The target is a putative bacterial pterin-4-alpha-carbinolamine dehydratase, and the binder is a 115-residue nanobody. The structures and effects described here are computed: a model's assessment of the interface, with no experiment behind it, decides each outcome.

Target sequence: MTIQPASDQHLQAFLNSHPHWTVHNQKLHGQWVFENFVQAFAFMTAVALTAEAANHHPDWSNQYQRVTIDLTTHEAGGITQRDFELAEQIDRIVDHFQQGK

Starting nanobody: QVQLVESGGGLVQAGGSLRLSCAASGFTDSDYTTYWYRQAPGKEREWVAAILAEDDATEYADSVKGRFTISRDNAKNTVYLQMNSLKPEDTAVYYCYVRDRGDYWGQGTQVTVSA

A model of the two together, with the target as the first chain:
Amino acid sequence: MTIQPASDQHLQAFLNSHPHWTVHNQKLHGQWVFENFVQAFAFMTAVALTAEAANHHPDWSNQYQRVTIDLTTHEAGGITQRDFELAEQIDRIVDHFQQGK
Amino acid sequence: QVQLVESGGGLVQAGGSLRLSCAASGFTDSDYTTYWYRQAPGKEREWVAAILAEDDATEYADSVKGRFTISRDNAKNTVYLQMNSLKPEDTAVYYCYVRDRGDYWGQGTQVTVSA
């Protein structure tokens, strides 16, 4: 079954409840700064394993302690439930690295 | 110590304008994404606008697009939300939010738009 892009209402609801994410260039966009490069890279490693398990992969970059992640579903031409689900998993990973701050 | 302090809220008639400020302190630089959210009594929090790190790109919820403008003054470490053509449904407590090595919310500023 072909996944469809999220409605504007569904996207707004997601953004209302997920402050780590915004919309930018028609993708879910998130950016995190970690204490140091080791923590940033460890975070990316955890995200990479999660993305592979979900068979859904981010467009992302890393500069020193900063990680930028963009999520979209290319075959759907936009943001879909798959992007929301991966974003939620990434949020849980971020909480592990930044818990107690 | 990271702090966010909102200001600029108040009572205004429909069609009027207000400018909200989010003053940030304790951050190591000014290269972070800042968000505005709002929450009306009995309603869930609603994302309103964002100004992104690095390129200062701006994004808006459909409900405010064309009426609200988010901007940043890096010299003052302050983000602004210019709200024009205000409607009664814009009545809410407005919060700024920043993520930089953690999640930081301001205390909120009340905006009330009367008919």

Residues are numbered sequentially along each chain, without an antibody numbering scheme. The starting nanobody uses its framework as well as its CDR loops. Framework residues Y37, R45, E46 and W47 lie against the target helix bearing Q12, L15 and N16, while Y37, Y97 and W105 gather around target P19. In CDR1, Y35 rests on target T22. In CDR2, L52 and E59 meet the strands around target H24, and in CDR3, R99, R101 and D103 reach target H20, W32 and V33. Binder D31 and E54 form salt bridges with target R66.

Each round mutates the incumbent, the best design so far, and is compared with it.

What does Y35F do to the interaction with the target?

Prediction: It tightens the interaction, and Y35F joins the incumbent. This CDR1 ring packs against target T22 with or without its hydroxyl. That hydroxyl has no evident hydrogen-bond partner on the target, so removing it may spare the cost of burying a polar group. The gain comes even though binder E54 loses its salt bridge to target R66.

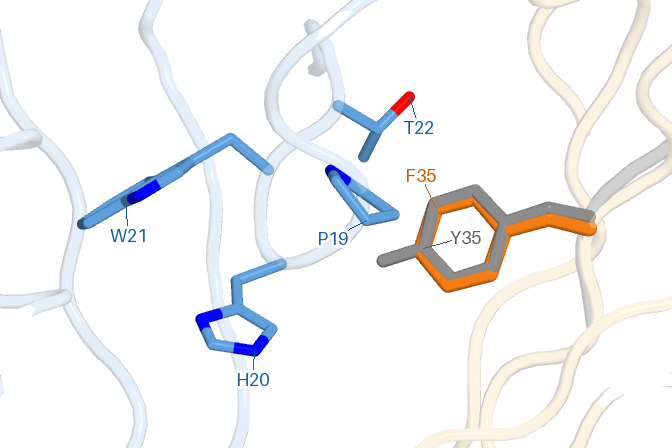
Y35F beside target P19, H20, W21 and T22, with the old side chain in gray, the new one in orange and the target's residues in blue. Dashes in these pictures mark polar contacts in a single prediction; the text goes by what most predictions agree on, which may be fewer bonds.

Does E54R/R101E reduce binding to the target?

Prediction: Yes, sharply, and the pair is dropped. The model can no longer place the nanobody with confidence. In the incumbent, E54 in CDR2 grazes target Q31, R66 and T68, while R101 in CDR3 packs on target V33 and shares a backbone hydrogen bond with it. An arginine at 54 could repel target R66, and a glutamate at 101 could repel target E35, but the two charge reversals cannot be separated.

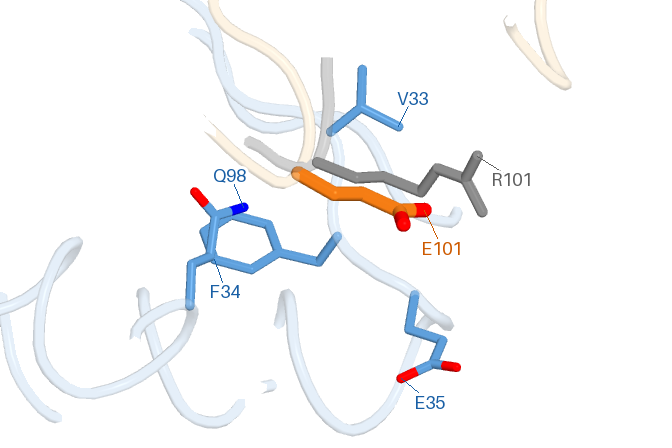
R101E near target V33, F34, E35 and Q98, with the variant laid onto the earlier design's pose.

Could E59Y weaken the interaction with the target?

Prediction: Yes, it likely weakens it greatly, and E59 stays. This CDR2 glutamate lies against target V23 and H24 and hydrogen-bonds to the histidine. With tyrosine, no reliable pose emerges. A bulky, rigid ring may be unable to reproduce the polar contact that a flexible side chain makes along this strand.

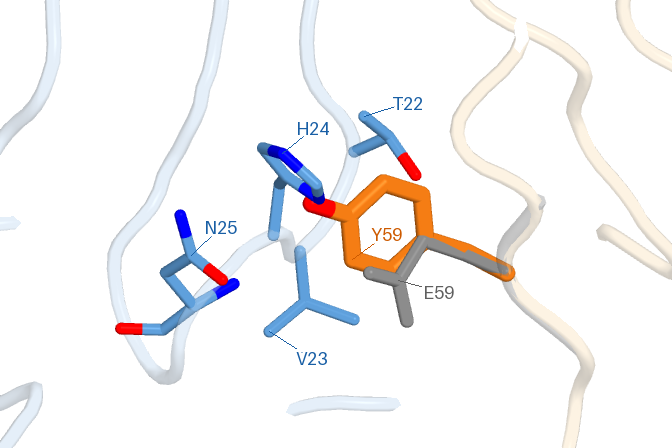
E59Y near target T22, V23, H24 and N25, with the variant laid onto the earlier design's pose.

What does E54D/D103S do to the interaction?

Prediction: Nothing notable; the interaction holds, and the incumbent is unchanged. The shorter aspartate at 54 keeps the negative charge and brushes only target Q31. In CDR3, serine at 103 gives up the hydrogen bond to target H20 and stays in faint contact with it. That bond appears dispensable, unless the two mutations offset each other.

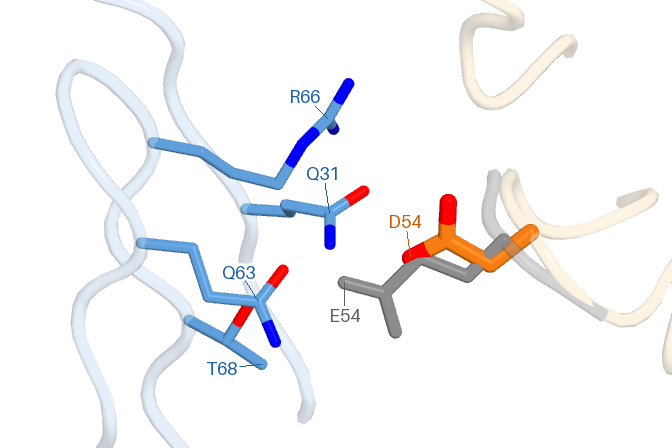
E54D with target Q31, Q63, R66 and T68.

Does L52M/Y97T reduce binding?

Prediction: Yes, it reduces it severely, and neither mutation is kept. Before the change, L52 in CDR2 sits against target H24 and H29, and Y97 in CDR3 covers target P19. Afterward the pose is too uncertain to read. Threonine lacks the aromatic face that suits a proline ring, and methionine trades a compact branched shape for a more flexible one. Either or both could be responsible.

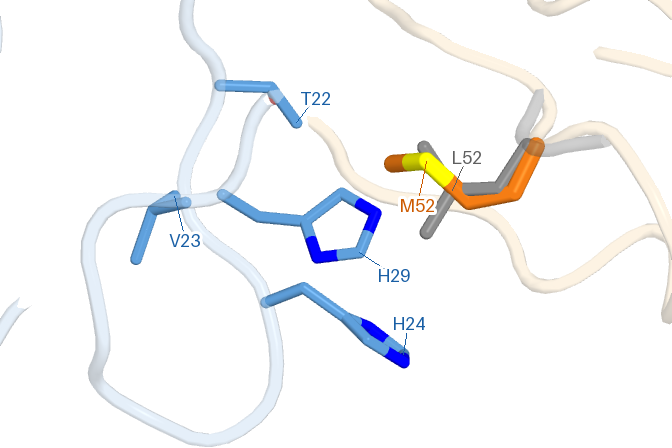
L52M near target T22, V23, H24 and H29, with the variant laid onto the earlier design's pose.

Could E54Y/G102S weaken the interaction?

Prediction: Yes, it likely does, so the incumbent stands. Tyrosine at 54 packs on target Q31 and R66, which glutamate only skimmed, but binder D31 loses both its salt bridge and its backbone hydrogen bond to R66. In CDR3, serine at 102 grazes target Q98 just as glycine did. The ring may disturb the polar contacts around R66, though the serine could share the blame.

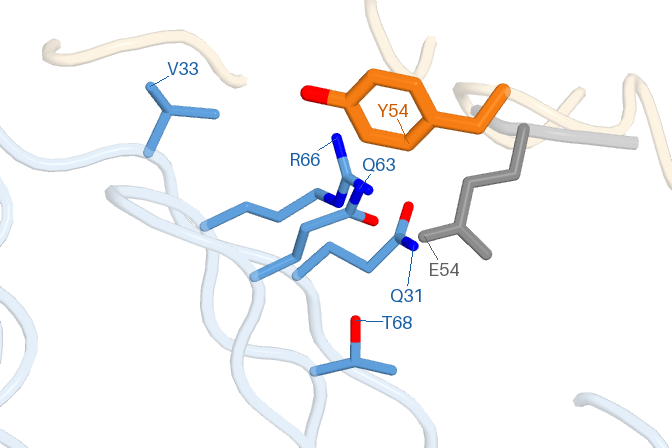
E54Y with target Q31, V33, Q63, R66 and T68.

What does R99W do to the interaction?

Prediction: It tightens it, and R99W is carried forward alongside Y35F. The CDR3 arginine packed on target H20 and hydrogen-bonded to H20 and Q98 of the target. Tryptophan keeps the H20 packing and extends to target W32, V33, F34 and V94, a largely nonpolar patch that plausibly suits a broad indole better than a charged group.

Other contacts adjust. Binder F35 reaches target W21, binder Y97 hydrogen-bonds to target H20, and binder R101 shifts from target V33 to F34. Binder D31 loses its salt bridge to target R66.

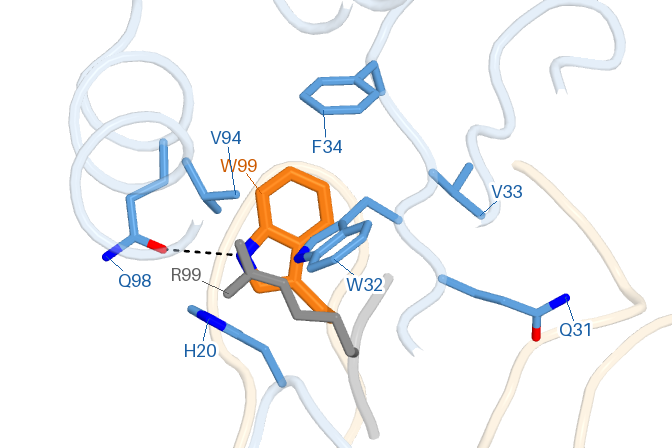
R99W with target H20, Q31, W32, V33, F34, V94 and Q98.

Does T33D/G102P reduce binding?

Prediction: Yes, by a wide margin, and the pair is set aside. T33 in CDR1 hydrogen-bonds to target Q31, whereas aspartate only brushes target H29 and Q31. Proline at 102 packs on target H20, where glycine merely skirted target Q98. Binder W99 loses target F34 and V94, and binder F35 loses target W21. The aromatic packing seems disturbed, but this round cannot show which mutation does it.

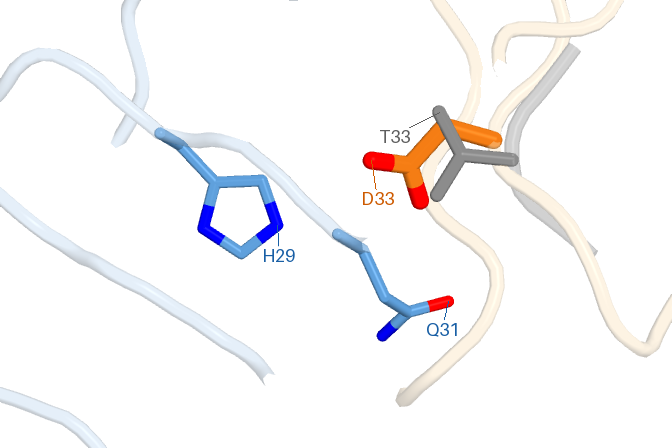
T33D with target H29 and Q31.

Could S30V weaken the interaction?

Prediction: Unlikely; it should stay similar, and S30 is retained. Neither serine nor valine at this CDR1 position makes lasting contact with the target, so the added nonpolar surface has nothing to pack against.

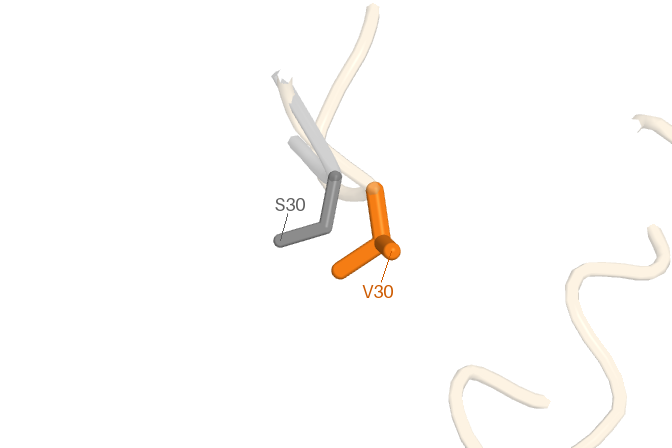
S30V, with no target residue close enough to be drawn.

What does D29E/E59W do to the interaction?

Prediction: It loosens it considerably, and both mutations are discarded. Position 29 in CDR1 forms a salt bridge with target R66 as either acid. Tryptophan at 59 still lies on target V23 but loses the packing and hydrogen bond with target H24, which bonds to binder D55 instead. Given the earlier result with tyrosine, the aromatic ring at 59 is the likelier cause.

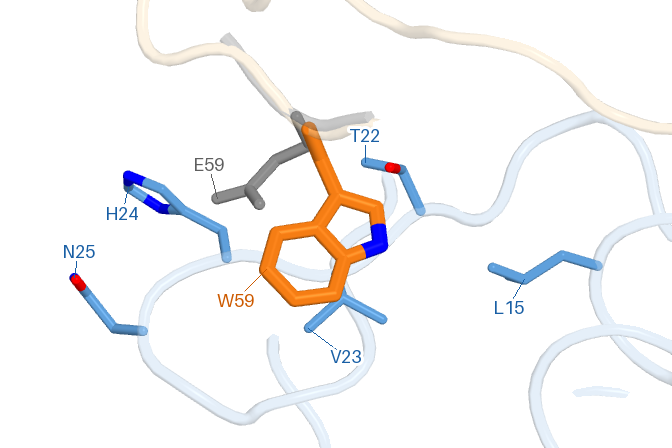
E59W with target L15, T22, V23, H24 and N25.

Does D55N reduce binding?

Prediction: No, binding holds, and the incumbent keeps D55. This CDR2 residue only skims target H24, whether as an acid or as an amide of similar size. Its charge seems to matter little.

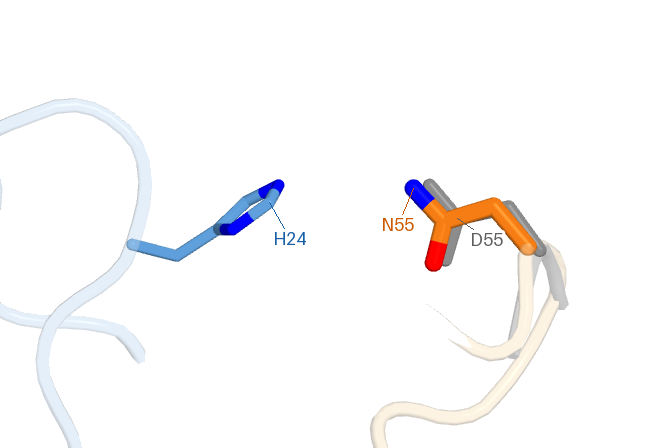
D55N beside target H24.

Could D31Q weaken the interaction?

Prediction: Unlikely; it should stay about level, and the mutation is not adopted. D31 in CDR1 hydrogen-bonds to target R66 through the backbone, while glutamine makes only glancing contact. The aspartate's salt bridge is already absent in this incumbent, which may be why removing the charge costs so little.

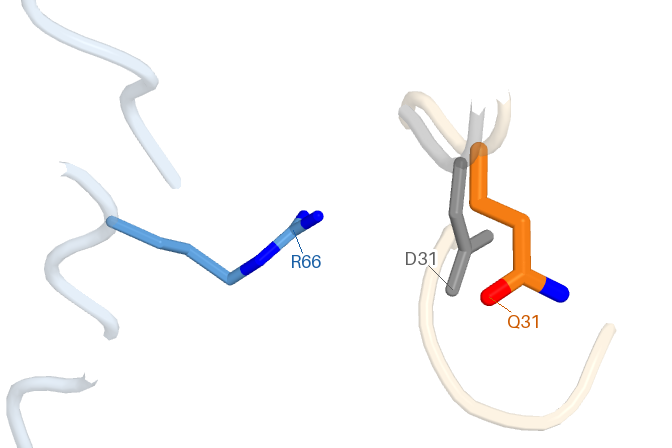
D31Q beside target R66.

What does E59R/D103P do to the interaction?

Prediction: Little changes overall, and the incumbent remains. Arginine at 59 preserves a hydrogen bond to target H24 and adds one to the backbone of target V23. Proline at 103 gives up the aspartate's hydrogen bonds to target H20 and Q98, but also removes a negative charge near target D95. Binder F35, Y37 and Y97 gain contacts with target H20, while binder L52 loses target H29.

Compensation between the mutations is possible. Still, the result suggests that flexibility and hydrogen bonding matter more at 59 than the sign of the charge.

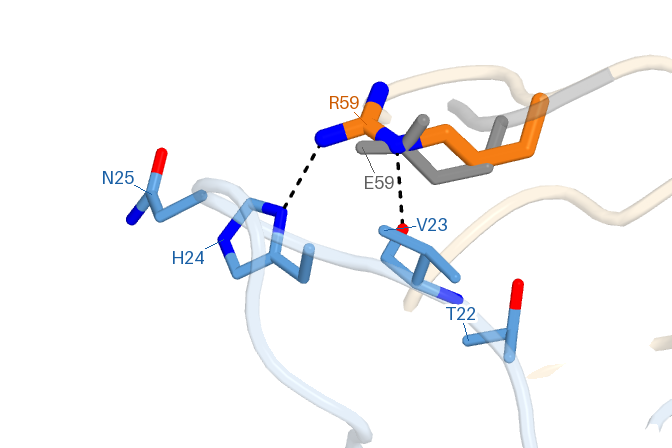
E59R with target T22, V23, H24 and N25.

Does Y32V/G102P reduce binding?

Prediction: No, it increases it, and both mutations enter the incumbent. Position 32 in CDR1 has no steady contact with the target before or after, and proline at 102 loses glycine's faint contact with target Q98. The changes appear elsewhere: binder W99 gains packing on target W21 and a hydrogen bond to the backbone of target P19, and framework E44 bonds to target N16. Binder D31, F35 and Y97 lose contacts with target R66, W21 and H20, respectively.

The benefit is probably indirect. Proline may stiffen CDR3 and valine may reshape CDR1, but neither can be credited alone.

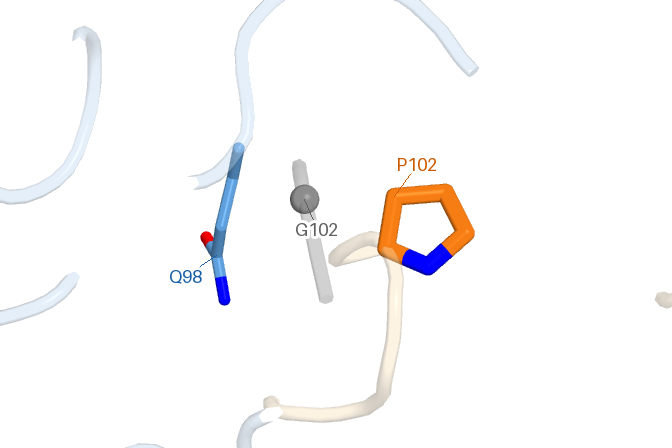
G102P with target Q98.

Could T33D on its own weaken the interaction?

Prediction: Yes, it likely weakens it a great deal, and T33 stays. In this incumbent the threonine has no lasting target contact. Aspartate packs on target Q31 and makes a backbone hydrogen bond with it, binder D29 and D31 regain links to target R66, and binder F35 meets target H20. However, binder W99 loses its hold on target P19, W21 and T22.

Both designs containing T33D lose W99 contacts, suggesting that the aspartate unsettles the tryptophan. It is therefore the likelier cause of the earlier loss with T33D/G102P.

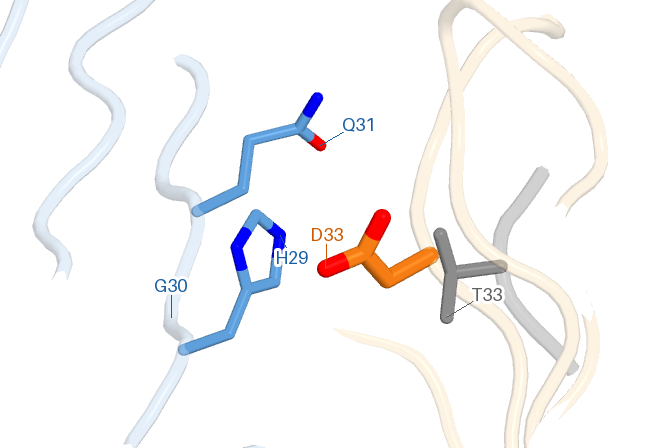
T33D with target H29, G30 and Q31.

What does E54G do to the interaction?

Prediction: It loosens it, so E54 is kept. In this incumbent the glutamate again forms a salt bridge with target R66. Glycine makes no steady contact, and binder R101 also loses its packing on target E35. Lost charge pairing and a more flexible CDR2 could both contribute. Of the replacements tried at 54, only aspartate appears in a design that holds level, which is consistent with a preference for an acid.

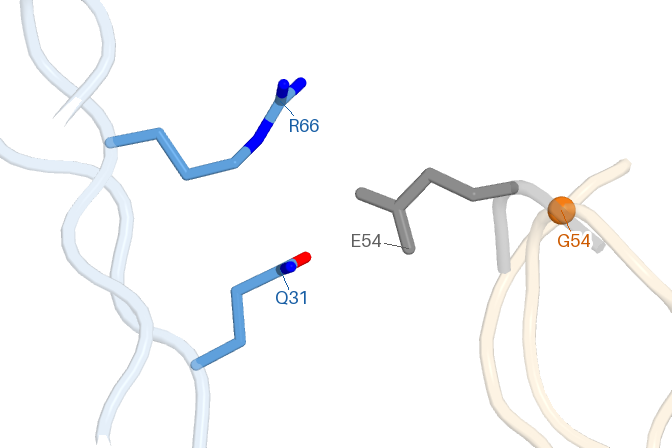
E54G with target Q31 and R66.

Does A53S reduce binding?

Prediction: No, binding holds, and A53 stays. This CDR2 alanine makes no lasting contact with the target, and serine only brushes target Q31. The added hydroxyl finds no evident hydrogen bond there.

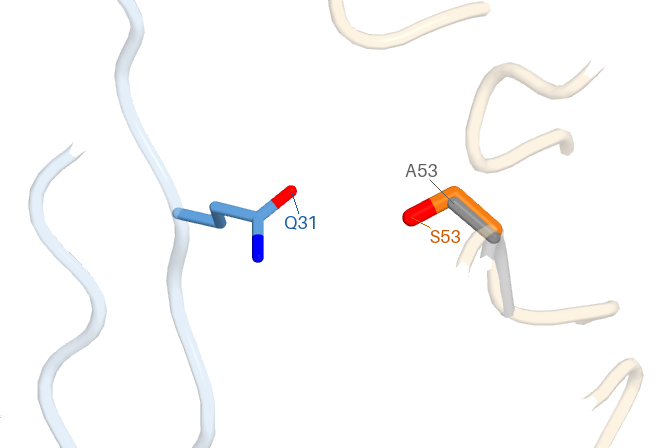
A53S beside target Q31.

The best design overall carries Y32V/Y35F/R99W/G102P. Its predicted binding is far better than that of the starting nanobody, and the model is confident in its interface.

Final nanobody: QVQLVESGGGLVQAGGSLRLSCAASGFTDSDVTTFWYRQAPGKEREWVAAILAEDDATEYADSVKGRFTISRDNAKNTVYLQMNSLKPEDTAVYYCYVWDRPDYWGQGTQVTVSA

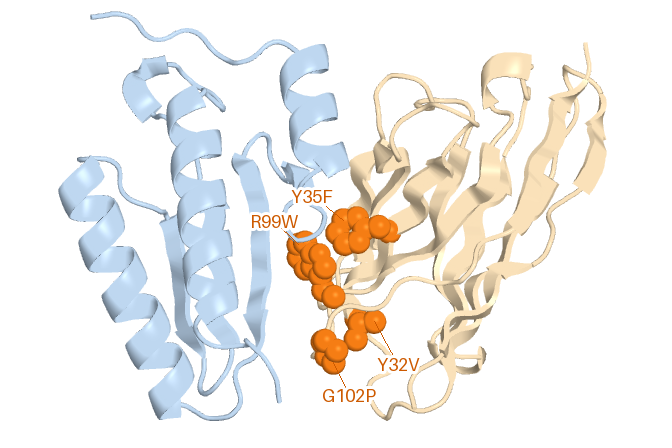
The whole final complex, with the target in pale blue, the binder in pale orange and the side chains that differ from the start as orange spheres.

What does this target want from a binder?

The predictions favor aromatic side chains against the target's P19 to T22 stretch. Phenylalanine at binder 35 rests on target T22. Tryptophan at 99, in the final model, bonds to the backbone of target P19 and packs on target H20, W21, T22, H29, G30 and Q31. Binder Y37, Y97 and W105 surround target P19, and framework W47 and E44 meet the helix, although of these only Y97 is mutated here, and only in a pair.

Around that center, the predictions favor a flexible hydrogen-bonding side chain at binder 59 for target H24, an acid at 54 near target R66, and, more tentatively, leucine at 52 against target H24 and H29. Valine at 32 and proline at 102 are favored together, despite making no steady target contact. Binder positions 30, 31, 53, 55 and 103 appear to tolerate the substitutions tried.

The changes to avoid are aspartate at 33, aromatic rings at 59, glycine at 54, and the pairs E54R/R101E, E54Y/G102S and L52M/Y97T. New contacts at the edge do not ensure better predicted binding, especially when they come at the expense of the packing around binder W99.